# Reshaping a nanobody's interface with a Cytophagales lipocalin-like protein

Target, a lipocalin-like domain-containing protein from Cytophagales: MILGLIATGCKDKVKPVSERIAKAWTAESVKHGATVVYTRGGSGNIEAAYSGFRLTLTNSNGTKTATLVDVDGKTFTGNWDLEGDTKLVLSNLTPPPTGSGGKIEFTISGLEDAKVVLTRITASPKTGGTINEYTLTNP

Starting nanobody: QLQLVESGGGLVQAGGSLRLSCTASGSIDVMGWFRQGPGKEREFVASIRISGGRTYYVDSVKGRFTISRDNAKNTLYLQMNSLKSEDTAVYYCAAVESYEKGQFDHWGKGTRVTVSS

A model of the two together, with the target as the first chain:
């Protein structure tokens, strides 16, 4: 049992992952496979367009919506959910990202108040079939 | 040694067009254009992965600029349409021989683009 809420009087519960991850995320660094292709503030990043990467996850009264602006500047909207506390699933993405069927899955690691690491579970056709790792921050 | 030679810069009125060229000597995996405006840091404009021809653009030029490449001539182009005063900069061609480096490591000397209103 996770306890850690501080309320007026008595909050000692840790917030669920679904609340903690529900933020607007931008890229601090991105790997395509083993190659670091983008680091925020870098002047010669091979994939410099990640400066426009956005993943916005909202949770409004249980309605979980996702907006993804990917490295190519294309915007996808849909829903998100978790499988356990370790997998993030984007679904019903419209328009569907190439080769995805409207679905992208990540493992979640390193979740903090302002940072998360998301690693694609499947290869990304958009990036030449790499398994991508996104180190993201809020703001 | 890999060398990059840019051309096509000049003075143009707002709303006008220019086409920049960059010829490379040698094997290239990724090429791109960066620019540095007055008092600003160098910023990414567009890139193309030679294998597969994938292109990326910074948002401020999307729909106005087109990056392309003639693989037979080893030449990179940037077609710049609907130019704005904010596009005034020195434009640098950049390249890397191997994508795995993760960083552009060869740079041209730059070509100046001035957009007057």
């Amino acid at each position: 049992m996770i306890l850690g809420l501080i309320a007026t009087g008595c909050k000692d519960k840790v917030k669920p992952v679904s609340e903690r991850i529900a933020k607007a995320w931008t890229a601090e660094s991105v790997k395509h496979g083993a190659t670091v292709v983008y680091t925020r503030g870098g002047s010669g990043n091979i994939e410099a367009a990640y400066s426009g990467f956005r993943l916005t996850l909202t949770n409004s009264n249980g309605t979980k919506t996702a907006t993804l602006v990917d490295v190519d500047g294309k915007t996808f909207t849909g829903n998100w959910d978790l499988e356990g506390d370790t997998k993030l699933v984007l679904s019903n993405l419209t328009p569907p990202p190439t080769g995805s069927g409207g679905k992208i899955e990540f493992t979640i690691s390193g979740l903090e108040d302002a940072k998360v690491v998301l690693t694609r579970i499947t290869a990304s056709p958009k990036t030449g079939g790499t398994i991508n790792e996104y180190t993201l921050t809020n703001p | 040694q890999l060398q990059l030679v840019e051309s096509g810069g000049g003075l143009v009125q707002a709303g006008g067009s220019l086409r920049l060229s960059c010829t490379a000597s040698g094997s290239i995996d990724v090429m791109g254009w960066f620019r540095q405006g007055p008092g600003k840091e160098r910023e990414f404009v567009a890139s193309i992965r030679i294998s597969g021809g994938r292109t990326y653009y910074v948002d401020s030029v999307k729909g106005r600029f087109t990056i392309s490449r003639d693989n037979a001539k080893n030449t990179l182009y940037l077609q710049m349409n609907s130019l704005k005063s904010e596009d005034t900069a020195v434009y640098y061609c950049a390249a890397v021989e191997s994508y795995e480096k993760g960083q552009f490591d060869h740079w041209g000397k730059g070509t100046r683009v001035t957009v007057s209103s």

The site centred on the target's Ser43–Glu47 loop, flanked by helical Ala48 and Ala49, a strand carrying His32, Thr35 and Val37, and a loop around Asp72. The nanobody gathered Val30, Val96, Tyr99 and Phe104 around target Ile46. Numbering is sequential along each chain and follows no antibody scheme.

All structures and outcomes here were computed predictions, with nothing measured experimentally. Each mutant was compared with the template, meaning the best design up to that point, and replaced it only by ranking higher.

## CDR3 along the Ile46 loop

E100D with F104V, both in the nanobody's CDR3, ranked far lower than the starting template. Glu100 had only grazed target Thr35, whereas Phe104 had covered target Gly44, Asn45 and Ile46 and made a backbone hydrogen bond to Gly44. The mutant had no reliable pose. Short, β-branched valine may have fitted poorly, but its effect was not isolated.

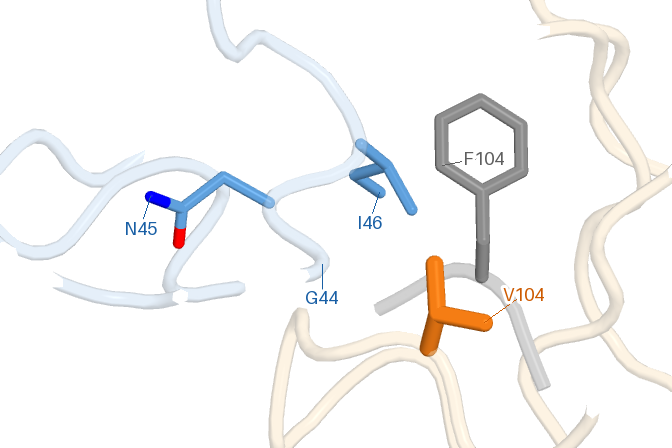
F104V beside target Gly44, Asn45 and Ile46, with the old side chain gray, the new one orange and target residues blue. Only one of the repeated predictions is pictured each time, with dashes for its possible hydrogen bonds; the text follows the consensus of the predictions, so the two can differ.

Q103L alone also ranked far lower. Gln103 had hydrogen-bonded to target Asn45, which a leucine side chain cannot do. Polarity probably mattered here, though the mutant's placement was too uncertain to inspect.

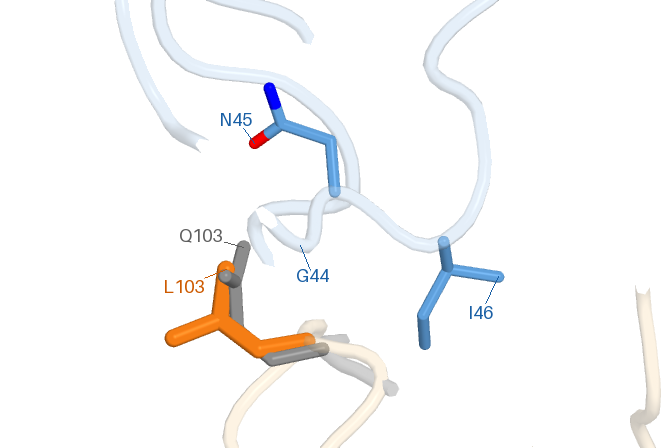
Q103L with target Gly44, Asn45 and Ile46.

Pairing E100D with G102M gave a far lower rank. Gly102 had shared a backbone hydrogen bond with target Ile46, a closer involvement than Glu100 had with the target. No dependable complex emerged to show which substitution hurt.

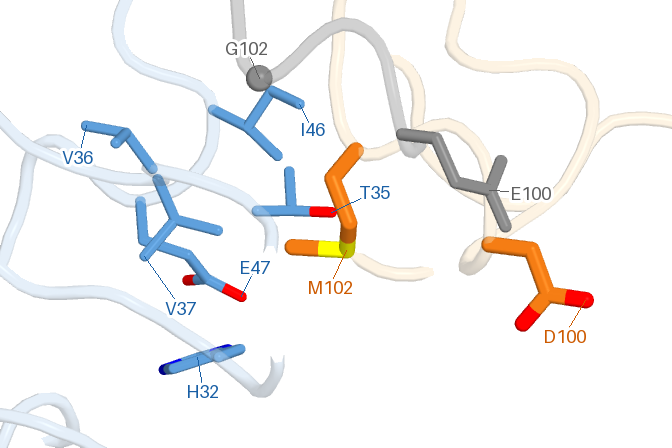
G102M and E100D near target His32, Thr35, Val37, Ile46 and Glu47.

The G102F and F104N mutant ranked far lower. Both positions had bonded to the target loop's backbone, and neither new residue could be placed with confidence. Polar asparagine was plausibly a poor neighbour for hydrophobic target Ile46.

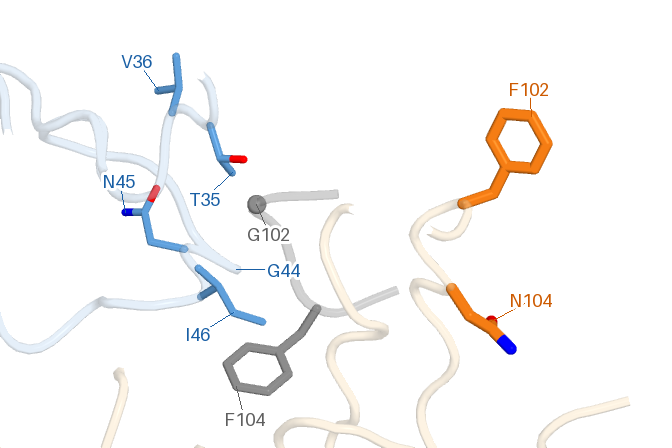
G102F and F104N laid onto the template's pose, near target Thr35, Gly44 and Ile46.

S47R, in the framework, together with G102H ranked far lower too. Nanobody Ser47 had just brushed target Ile46. Arginine might have crowded that spot, but without a credible pose the blame could not be divided.

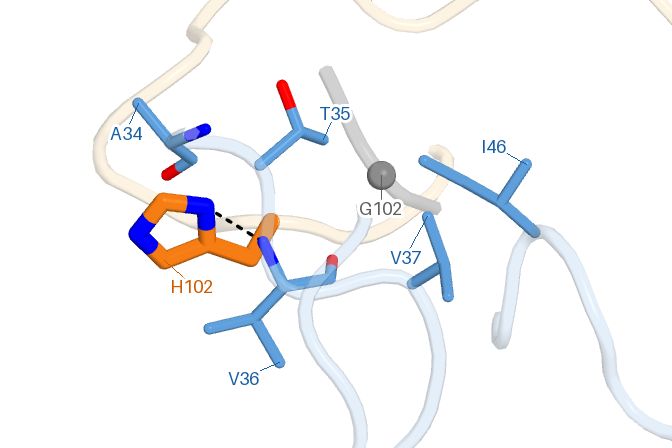
G102H beside target Ala34 through Val37 and Ile46.

R54P with F104I ranked lower. Arg54, in CDR2, had hydrogen-bonded to the backbone of target Lys126 and rested against Thr127. Proline lacks that reach and donor, while isoleucine brought β-branching to the position facing the Ile46 loop. Either could explain the uncertain docking.

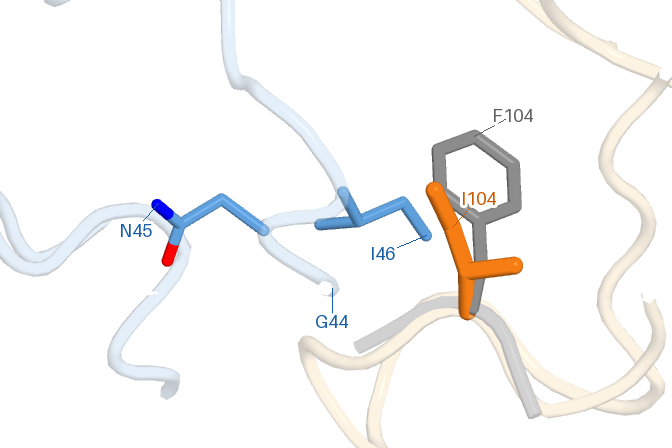
F104I with target Gly44, Asn45 and Ile46.

Combining K101S and Q103T sent the rank far lower. Lys101 had made no consistent target contact, so suspicion fell on shortening Gln103, the partner of target Asn45. The new contacts could not be resolved.

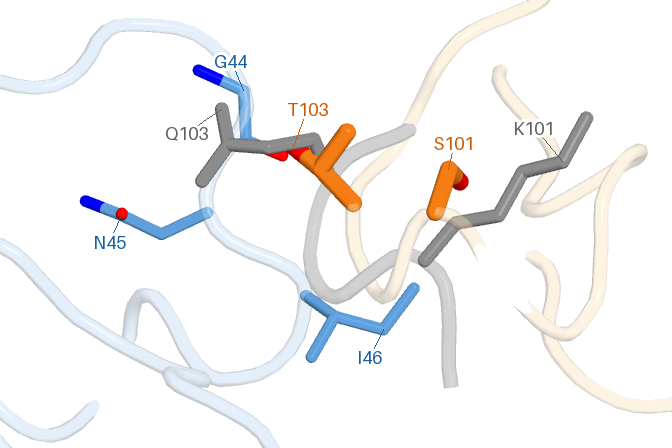
Q103T and K101S overlaid on the template's pose, beside target Gly44, Asn45 and Ile46.

G102L by itself ranked far lower. Leucine added bulk and restricted the backbone where glycine had bonded to target Ile46. This template apparently did not accommodate that, and no trustworthy pose showed why.

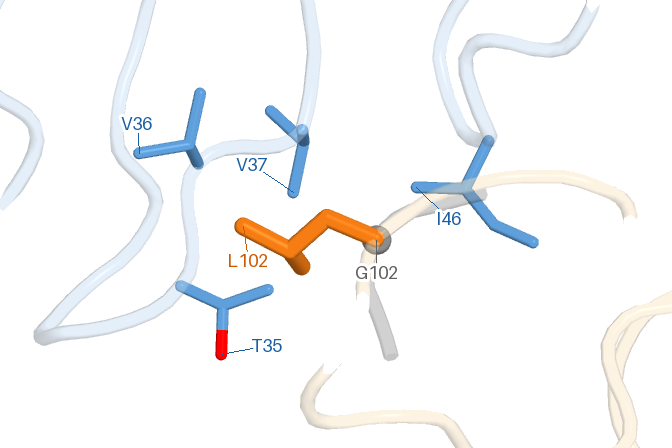
G102L laid onto the template's pose, near target Thr35, Val36, Val37 and Ile46.

R54K plus Y99I ranked far lower as well. Tyr99 had hydrogen-bonded to target His32 and Glu47 while lying against Val37, Ile46 and Glu47. Isoleucine offers neither ring nor hydroxyl, making it a likelier culprit than the charge-preserving lysine, although the mutant gave no clear arrangement to check.

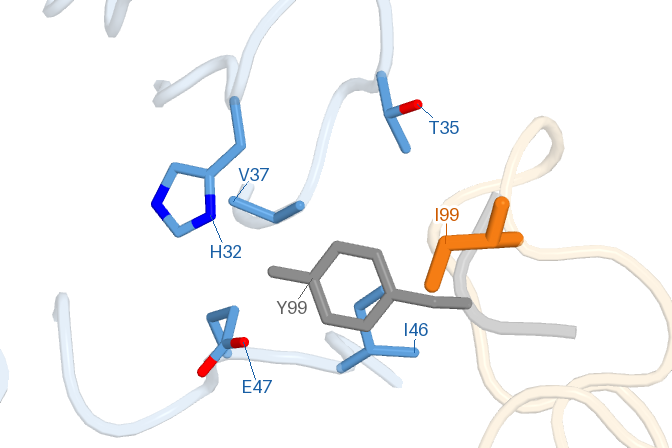
Y99I among target His32, Thr35, Val37, Ile46 and Glu47.

V96T with F104L ranked higher and became the template. Thr96, at the base of CDR3, still touched target Ile46. Leu104 kept the backbone bond to target Gly44 and the packing against Ile46, but gave up the ring's coverage of Gly44 and Asn45. Nanobody Phe34 gained contact with target Ala48, and Gln103 exchanged its bond to target Asn45 for packing against Gly44. Leucine may have preserved hydrophobic contact while letting the interface resettle, but neither substitution was tested alone.

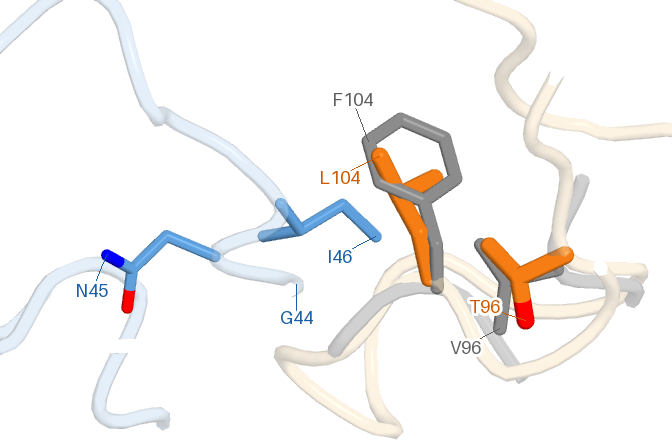
F104L and V96T around target Gly44, Asn45 and Ile46.

## The CDR2 flank

Y56N ranked higher and was carried forward. Tyr56, at the edge of CDR2, had spanned target Ala49, Val71 and Asp72, while asparagine reached only Ala49. Nanobody Gln103 lost its packing against target Gly44, but Arg54 gained a salt bridge to target Glu47. The smaller side chain perhaps made room for that charge pair.

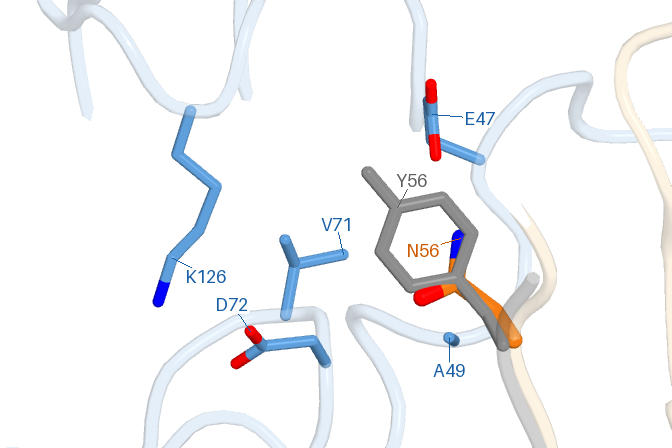
Y56N with target Glu47, Ala49, Val71, Asp72 and Lys126.

## Both loops around Ile46 and Glu47

Q103N with L104D ranked far lower than this template. Gln103 had by then only skimmed the target loop, while Leu104 lay against target Ile46. Putting a carboxylate beside that hydrocarbon was probably costly, though no convincing pose confirmed it.

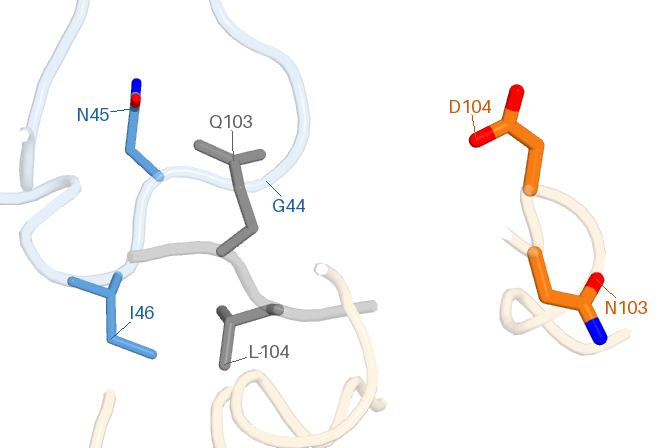
L104D and Q103N overlaid on the template's pose, beside target Gly44, Asn45 and Ile46.

For R54N with Y99W, the rank was far lower. Asn54 lost the salt bridge to target Glu47 and found no steady partner. Trp99 lay against target His32, Thr35, Val37 and Ile46 but lacked tyrosine's hydrogen bonds to His32 and Glu47. Target Glu47 thus lost both polar partners, a loss the larger ring apparently could not offset.

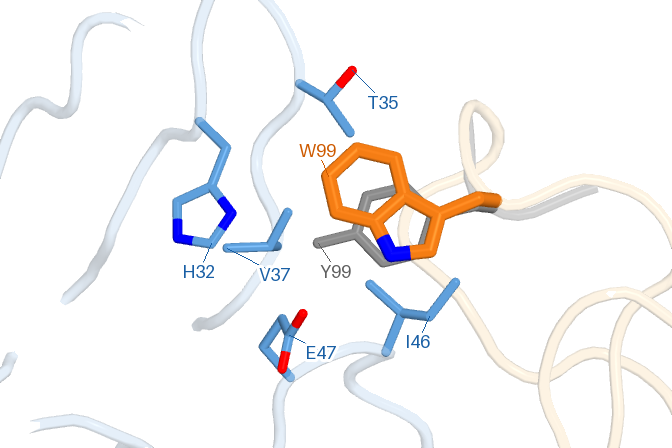
Y99W among target His32, Thr35, Val37, Ile46 and Glu47.

The single substitution T96L ranked far lower. Thr96 had only lightly touched target Ile46 in this template, and the mutant could not be docked reliably. Since valine and threonine were both accommodated, the position seemed to suit a compact, β-branched residue.

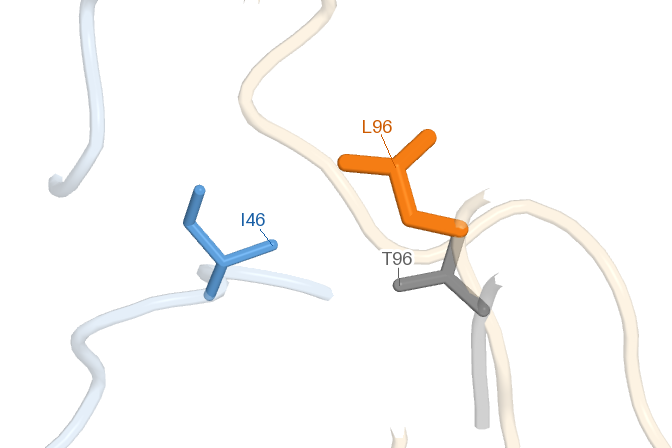
T96L next to target Ile46.

T55I with G102L ranked far higher and became the template. Leu102 retained glycine's backbone bond to target Ile46 and added packing against Thr35 and Ile46, bridging strand and loop. Thr55 had lacked a steady contact, and Ile55 merely grazed target Asp72. Nearby, however, Asn56 gained contact with target Val71 and Asp72, and Tyr57 formed a backbone bond with target Gly73. In exchange, Tyr99 lost its bond to target His32 and its contact with Val37, and Leu104 no longer lay against target Ile46.

G102L alone had ranked far lower on the starting nanobody, so its effect evidently depended on context. That context could have been T55I, the substitutions already carried forward, or both.

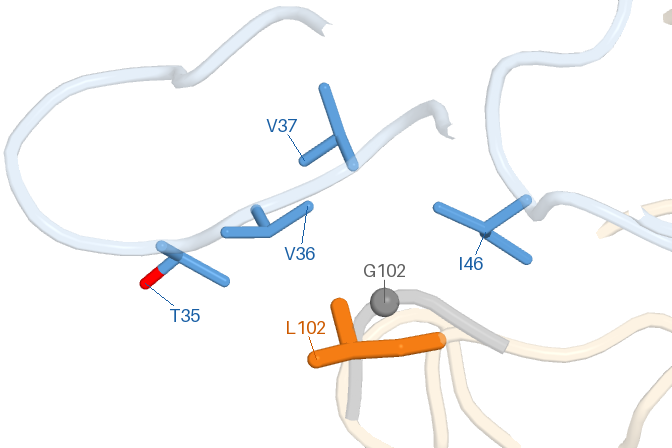
G102L beside target Thr35, Val36, Val37 and Ile46.

L102D with L104W ranked far lower. Aspartate put a charge where leucine had met target Thr35 and Ile46, and tryptophan added bulk where leucine had sat against target Gly44. Either might have disrupted the fit, but the pose was too uncertain to tell.

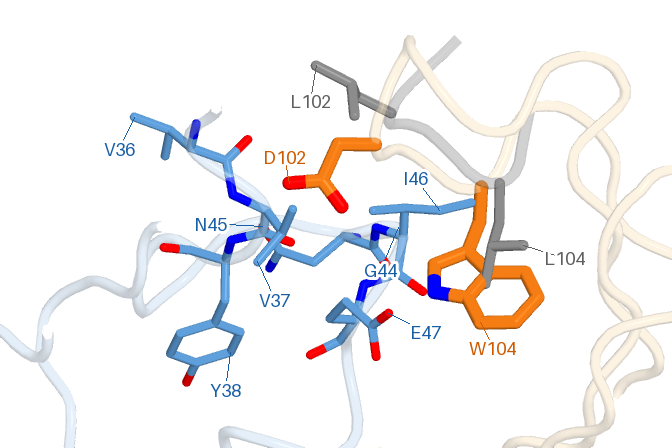
L102D and L104W laid onto the template's pose, near target Val36 through Tyr38 and Gly44 through Glu47.

## The whole interface

The best design carried T55I, Y56N, V96T, G102L and F104L. It ranked far higher than the start and had a confidently predicted interface.

Its sequence: QLQLVESGGGLVQAGGSLRLSCTASGSIDVMGWFRQGPGKEREFVASIRISGGRINYVDSVKGRFTISRDNAKNTLYLQMNSLKSEDTAVYYCAATESYEKLQLDHWGKGTRVTVSS

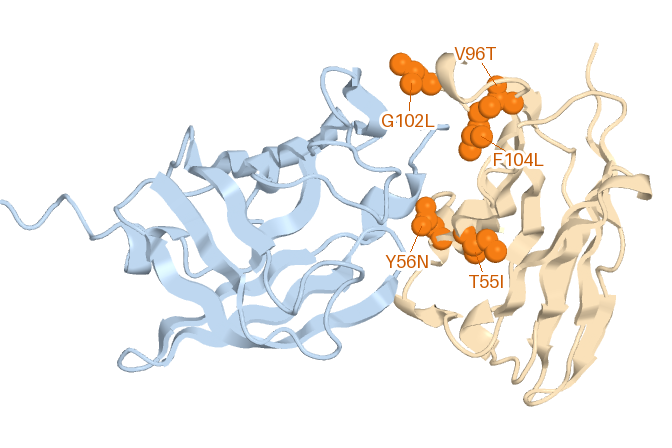
The final complex, with the target pale blue, the nanobody pale orange and side chains differing from the start as orange spheres.

The predictions favored a binder that held the target loop through backbone hydrogen bonds, from nanobody position 102 to target Ile46 and from 104 to Gly44. Leucine suited both positions in the final combination, although it did not work at 102 as a lone substitution. Between them, Gln103 bonded to the backbone of target Ser43 and Gly44. Target Glu47 was best served by Arg54's positive charge and Tyr99's hydrogen bond.

Around that core, nanobody Val30 touched target Ile46, Phe34 met Ala48, and Phe44 covered Ala48 and Ala49. The predictions preferred asparagine to tyrosine at nanobody position 56 and a compact residue at 96, while Tyr57, Asp59 and Lys62 extended the interface to the strand at target Gly73. They argued against leucine at 96 or 103. More tentatively, because these came in paired substitutions, they disfavored aspartate at 102, polar, β-branched or tryptophan side chains at 104, and removing the partners of target Glu47.